# Fitting a nanobody to the strands of a UPF0235 protein

The site on the UPF0235 protein DMENIID0002_01370 posed a problem of mixed chemistry. Built mostly from β-strands, it set leucines and isoleucines among asparagines, lysines and a glutamate. Covering nonpolar side chains generally favors association, while burying polar groups is costly unless they find partners to replace water.

Target sequence: MQYMSKIFNYNPNKKLAIIALKVKANAKTNKIGEFVIINNQYHLKLSIKAVPKDGKANDAIVNFLSKEWKICKNNFEIILGHTNILKLLAIKNIELDYLNLHLKHYIHKIEV

Starting nanobody (VHH): QVQLVESGGGMVQPGGSLRLSCAASGFDFGFQLISWVRRAPGKGPEWVSTIALITPFADYADSVKGRFTISRDNAKNTLYLQMNSLKPEDTALYYCAKDKLFGRGEYDYWGQGTQVTVSS

In silico complex, binder last:
Amino acid sequence: MQYMSKIFNYNPNKKLAIIALKVKANAKTNKIGEFVIINNQYHLKLSIKAVPKDGKANDAIVNFLSKEWKICKNNFEIILGHTNILKLLAIKNIELDYLNLHLKHYIHKIEV
Amino acid sequence: QVQLVESGGGMVQPGGSLRLSCAASGFDFGFQLISWVRRAPGKGPEWVSTIALITPFADYADSVKGRFTISRDNAKNTLYLQMNSLKPEDTALYYCAKDKLFGRGEYDYWGQGTQVTVSS
């Protein structure tokens, strides 16, 4: 198993990242939290003000991360877990160093 | 070459169970979604379930939630669909399909299908 599958998955040939999320909808604020381990996989915790109705919460996630990481909204897609608090996020056309510039702030607090 | 081969279909009474298999080969599993899609007589394709190969994430159509379970055995390059509490409405040709990461429901490759028939 690749080491990168412990935090997030990146394919340099496709410039494609896959990040697991644990999403709290209907929160007071939009917030990026720490990575946590669920089912032997790291998930980035995320709080979103939007209500947990399909489409609205997922759109709000993409809008929020787009602004926070300065990545075009069209480069994001929720690819699994559309109606689940556990979701998979794909990011295309992304350089690993650029993504790590943002994610490094969440990695040092990884709980085992 | 990409190959997807479904098996495990058959005839079953309402309330019964079947386990479908999808033997997959010819592509990198790491960044793939594999879906089960079904086509009932006289109807278009209906998405059933999708699983990620890189993490244990799965998603289901509302019509099958709680009755169907998708799983994978990466060592065998095989995916499964466990179907419990089967209903006549589940009668269909079931396909295993390689799903695109972007533009959901666009399938690059799929197999020939395996027939599931639920009737008395």

All structures and binding effects here came from computation rather than measurement. Each mutant was made from the current lead and compared with it. Residues were numbered sequentially along each chain, without an antibody numbering scheme, and every change was in the binder.

## The aromatic residues of CDR1 and CDR2

F31L replaced the CDR1 phenylalanine that lay against target Asn9, Tyr10, Asn11, Leu16 and Ile18. What happened to predicted binding was that it fell sharply. The mutant could not be placed on the target with confidence, so there were no new contacts to read. Leucine is also nonpolar, which suggested that the breadth and flatness of the ring mattered. Phe31 stayed.

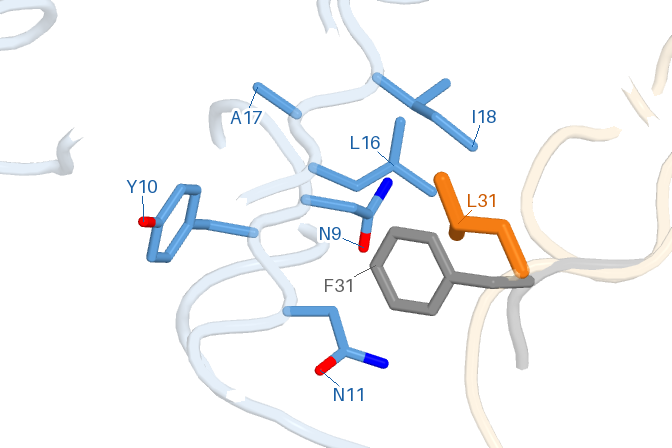
F31L laid onto the earlier design's pose near target Asn9, Tyr10, Asn11, Leu16 and Ile18, with the old side chain gray, the new one orange and target residues blue. In every panel, a dashed line is a polar contact in that particular model; a bond that most other predictions lack is treated as absent in the text.

F57N put a small amide in CDR2, where the phenylalanine had touched target Ala20, His43, Leu80, Leu86, Lys87 and Leu88. When we introduced it, the model showed much looser binding. No reliable pose emerged. Asparagine probably could not cover this leucine-rich patch, and it would have been costly to bury there. The binder kept Phe57.

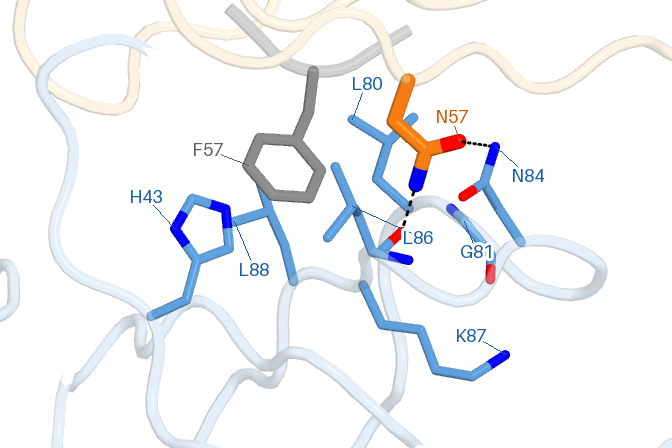
F57N beside target His43, Leu80, Leu86, Lys87 and Leu88.

## The CDR3 loop

F102I changed the CDR3 residue that rested on target Leu16, Glu77, Ala90, Ile91 and Lys92. For this mutant, the predicted affinity declined. Ile102 reached only target Glu77 and Lys92, and binder Leu33 lost touch with target Leu80. Isoleucine branches right beside the backbone, a shape that may have kept it from the nonpolar surface around target Leu16. The change was dropped.

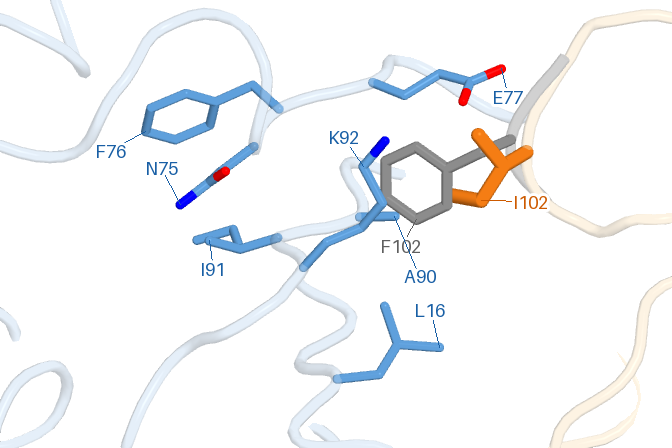
F102I with target Leu16, Glu77, Ala90, Ile91 and Lys92.

G103R added a long, positive side chain to a glycine whose backbone hydrogen-bonded to target Glu77. The change was roughly binding-neutral in the prediction. Arg103 only grazed that glutamate, forming no salt bridge, and the backbone bond was gone. Either the bond contributed little or something offset its loss. Gly103 was retained.

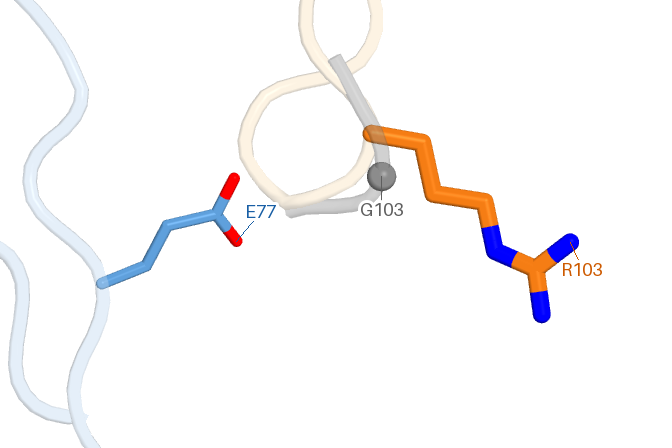
G103R next to target Glu77.

F102D put a carboxylate in place of the ring that spanned target Leu16, Glu77, Ala90, Ile91 and Lys92. I called it a heavy loser for predicted binding. The mutant had no trustworthy bound pose. Aspartate would have removed nonpolar cover and brought a negative charge near target Glu77, and either could have hurt. The starting design remained the current lead.

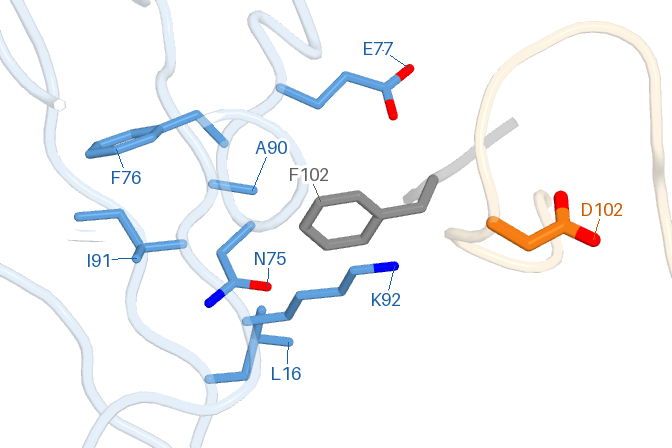
F102D laid onto the earlier design's pose, with target Leu16, Glu77, Ala90, Ile91 and Lys92.

D99G removed the side chain of a CDR3 aspartate that had no lasting contact with the target. The computed verdict was beneficial. Gly99 made no lasting contact either, but binder Asp59 now leaned on target Leu80 while binder Leu33 left it. These shifts did not clearly explain the gain, though losing a charge or freeing the backbone might have helped the loop settle. The D99G mutant became the current lead.

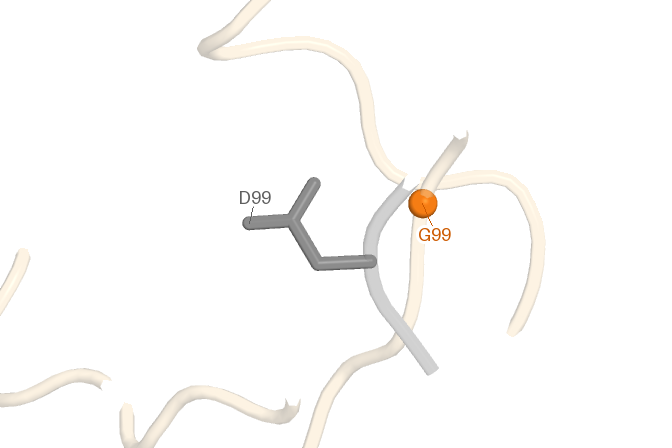
D99G in CDR3, with no target residue close enough to be drawn.

L101Y placed a phenol ring where the current lead's leucine touched target Leu16 and Ile79. Predicted binding went down. Tyr101 found no steady contact, and binder Gly103 and Arg104 lost their backbone hydrogen bonds to target Glu77. Arg104 also left target His82 and formed a salt bridge with the glutamate, while binder Phe102 picked up target Ile79. The larger side chain seemed to rearrange the loop at a cost that the new contacts did not repay. Leu101 stayed.

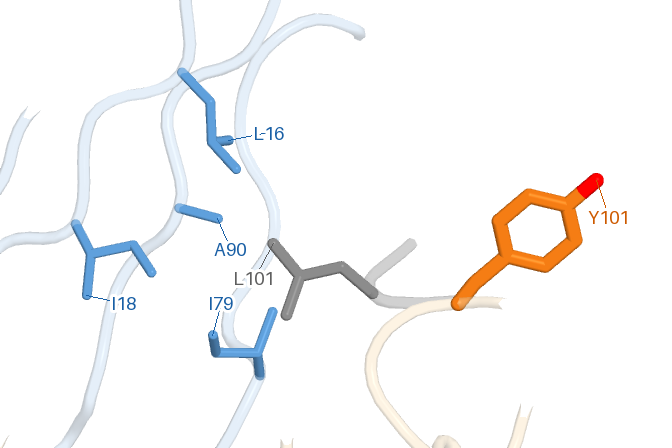
L101Y near target Leu16, Ile18, Ile79 and Ala90.

## The CDR2 loop

A52L enlarged a CDR2 alanine that only brushed target Leu80 and Leu88. On introducing it, we saw tighter modelled binding. Leu52 settled against target Ile18 and Leu88, probably filling nonpolar space that a methyl group had left open. That apparently outweighed the losses nearby: binder Ile54 slipped from target Asn9, and binder Thr55 gave up its hydrogen bond to target Gln41 and its contact with target Leu88. A52L joined D99G in the current lead.

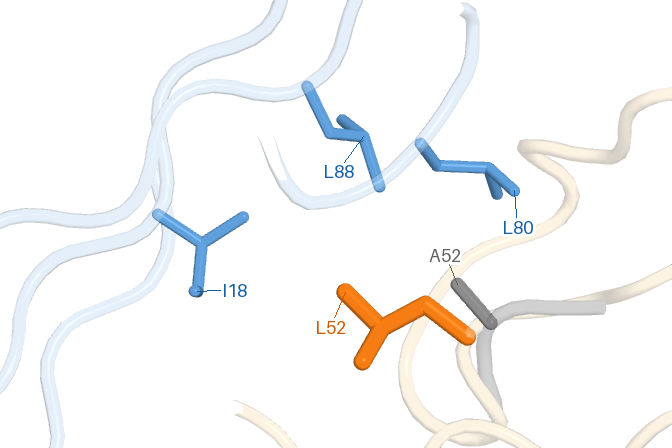
A52L facing target Ile18, Leu80 and Leu88.

T55P put proline in place of a threonine that now lightly touched target Asn9 and Gln41. For this mutant, the computed affinity declined steeply. Pro55 sat against target Asn9, binder Leu33 moved from target Ile79 to Leu80, and binder Asp59 came off that leucine. Proline restricts the backbone and lacks an amide hydrogen, so it may have distorted CDR2 and altered how the binder sat. The current lead kept Thr55.

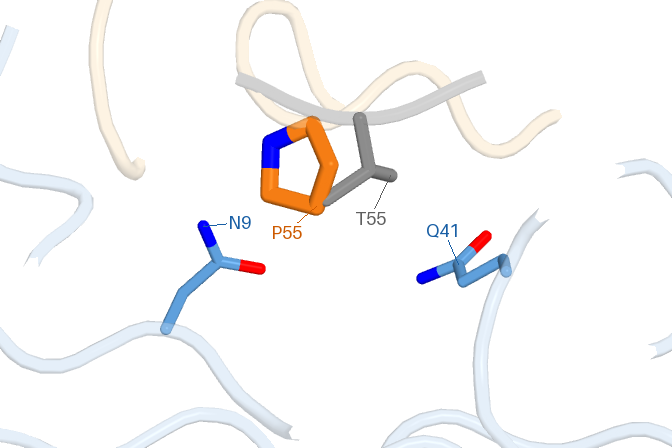
T55P with target Asn9 and Gln41.

L52F exchanged the leucine lying on target Ile18 and Leu88 for an aromatic ring. It was predicted to be about binding-neutral. Phe52 touched the same residues, suggesting that extra bulk added little once a nonpolar side chain could reach them. Leu52 was carried forward.

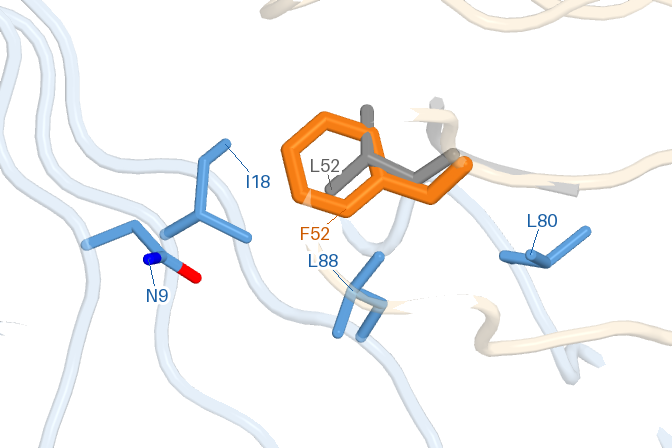
L52F among target Asn9, Ile18, Leu80 and Leu88.

## Across the three binding loops

F102L put leucine in place of the CDR3 ring, which by then touched target Leu16, Glu77, Ala90 and Lys92. I called it a winner for predicted binding. Leu102 kept target Leu16, Glu77 and Lys92. Binder Phe31 and Leu101 both left target Leu16, while Leu101 gained target Ile18 and binder Thr55 gained target Gln41.

Leucine apparently reached target Leu16 as isoleucine had not, while letting its neighbors settle differently than the ring did. That comparison was tentative, because F102I had been made in an earlier background. F102L was added to the current lead.

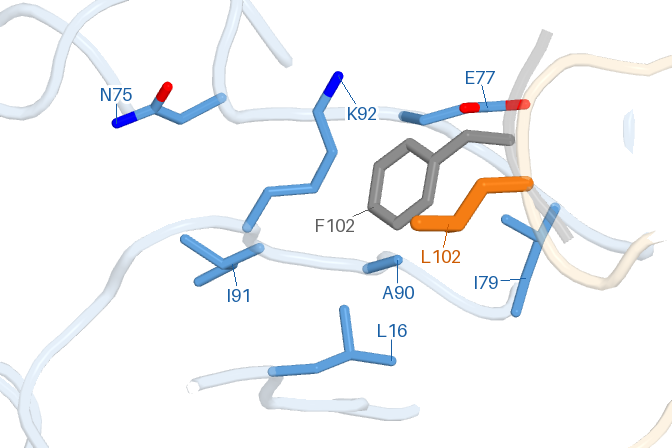
F102L with target Leu16, Glu77, Ile79, Ala90 and Lys92.

I54S swapped a CDR2 isoleucine that just skimmed target Asn9 for a small polar residue. The verdict on modelled binding was detrimental. Ser54 skimmed the same asparagine, and binder Phe31 regained target Leu16, so the contacts did not account for the decline. The isoleucine may have supported the shape of its own loop, and it was kept.

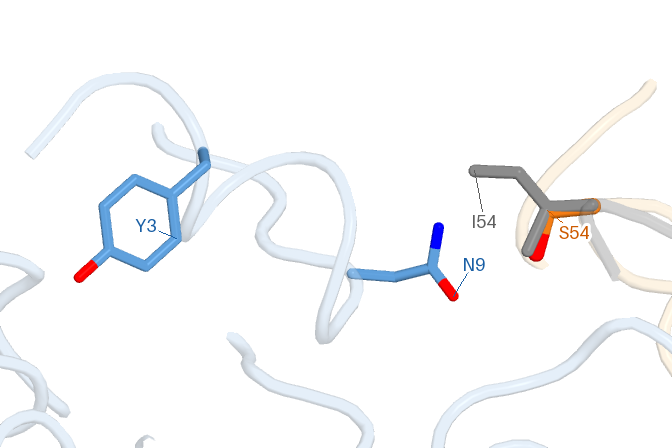
I54S near target Tyr3 and Asn9.

T55N put an amide where the threonine now rested on target Gln41. Predicted binding more or less stayed put. Asn55 kept that contact and added hydrogen bonds to target Asn9 and Gln41. Those bonds probably did little more than replace bonds to water. The current lead was unchanged.

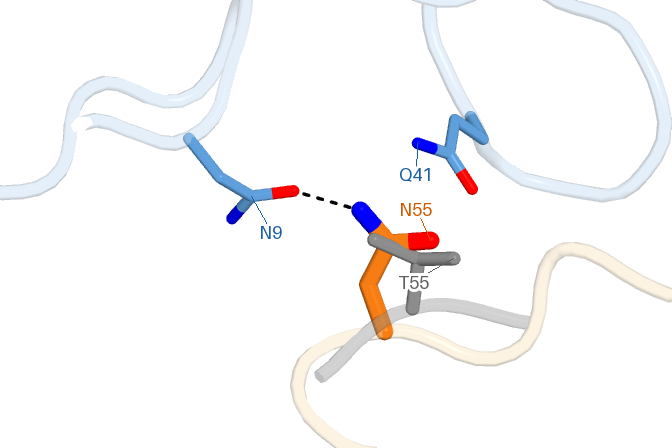
T55N beside target Asn9 and Gln41.

G103N gave a short polar side chain to the CDR3 glycine bonded through its backbone to target Glu77. When we introduced it, computed binding held about steady. Asn103 preserved the backbone bond. Together with G103R, this suggested a position that had room for a side chain but little use for either one tried. Gly103 remained.

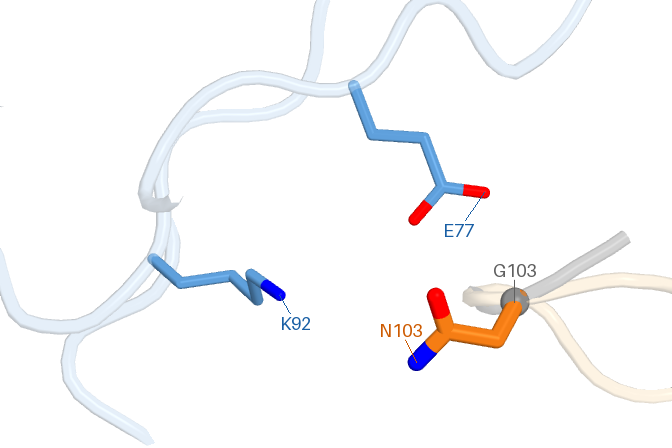
G103N with target Glu77 and Lys92.

L52A returned the CDR2 leucine on target Ile18 and Leu88 to alanine, this time with Leu102 present in the binder. For this mutant, the expected affinity declined greatly. Ala52 made only glancing contact with target Leu80 and Leu88. Binder Thr55 traded its packing against target Gln41 for a hydrogen bond and reached target Leu88, while binder Asp59 lost its hydrogen bond to target Asn84. As with A52L, the likely lesson was that this space needed a sizeable nonpolar group. Leu52 stayed.

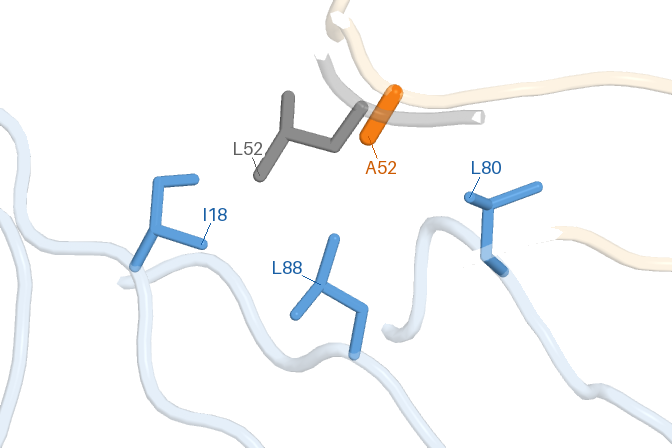
L52A facing target Ile18, Leu80 and Leu88.

G30W put tryptophan at a CDR1 glycine that had no persistent contact with the target. It was a large loss for predicted binding. Trp30 made no persistent contact either, and binder Leu102 came away from target Leu16. The contacts explained little of so large a drop. CDR1 may have needed glycine's small size or backbone freedom next to binder Phe31. The change was discarded.

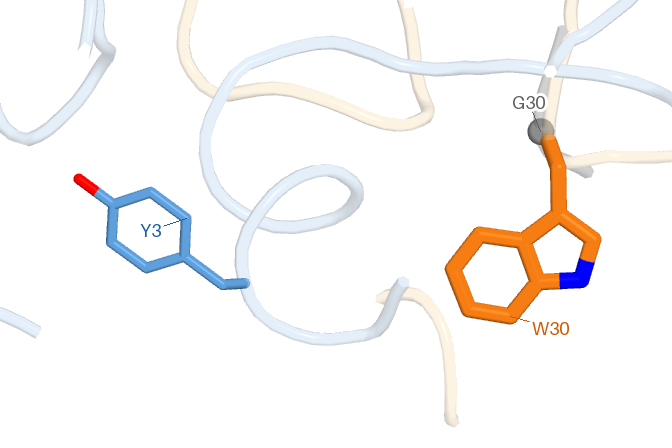
G30W near target Tyr3.

## The whole interface

The best design overall carried A52L, D99G and F102L. It was predicted to bind far better than the starting nanobody, and its interface was modelled with confidence.

Final sequence: QVQLVESGGGMVQPGGSLRLSCAASGFDFGFQLISWVRRAPGKGPEWVSTILLITPFADYADSVKGRFTISRDNAKNTLYLQMNSLKPEDTALYYCAKGKLLGRGEYDYWGQGTQVTVSS

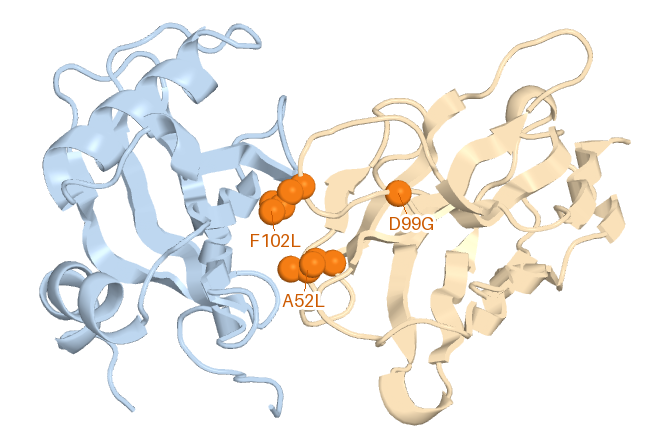
The final complex, with the target pale blue, the binder pale orange and the side chains changed by A52L, D99G and F102L as orange spheres.

The predictions favored a binder that covered the target's strands with well-fitted nonpolar side chains. Aromatic rings were preferred at binder position 31, over target Asn9, Tyr10, Asn11 and Ile18, and at position 57, over target Ala20, Leu80, Leu86, Lys87 and Leu88, though each was tested against only one alternative. Binder position 52 needed enough reach to meet target Ile18 and Leu88, which leucine and phenylalanine both supplied. In CDR3, leucine was favored at position 101, against target Ile18 and Ile79, and at position 102, against target Leu16, Glu77 and Lys92.

Binder residues with little direct contact also counted, and the predictions preferred Gly30, Ile54 and Gly99. Position 55 accepted threonine or asparagine, and position 103 accepted glycine, asparagine or arginine. A new hydrogen bond or salt bridge was no guarantee of better predicted binding. The things to avoid in the binder were small polar or charged groups at positions 54, 57 and 102, alanine at 52, isoleucine at 102, bulky rings at 30 and 101, and proline at 55.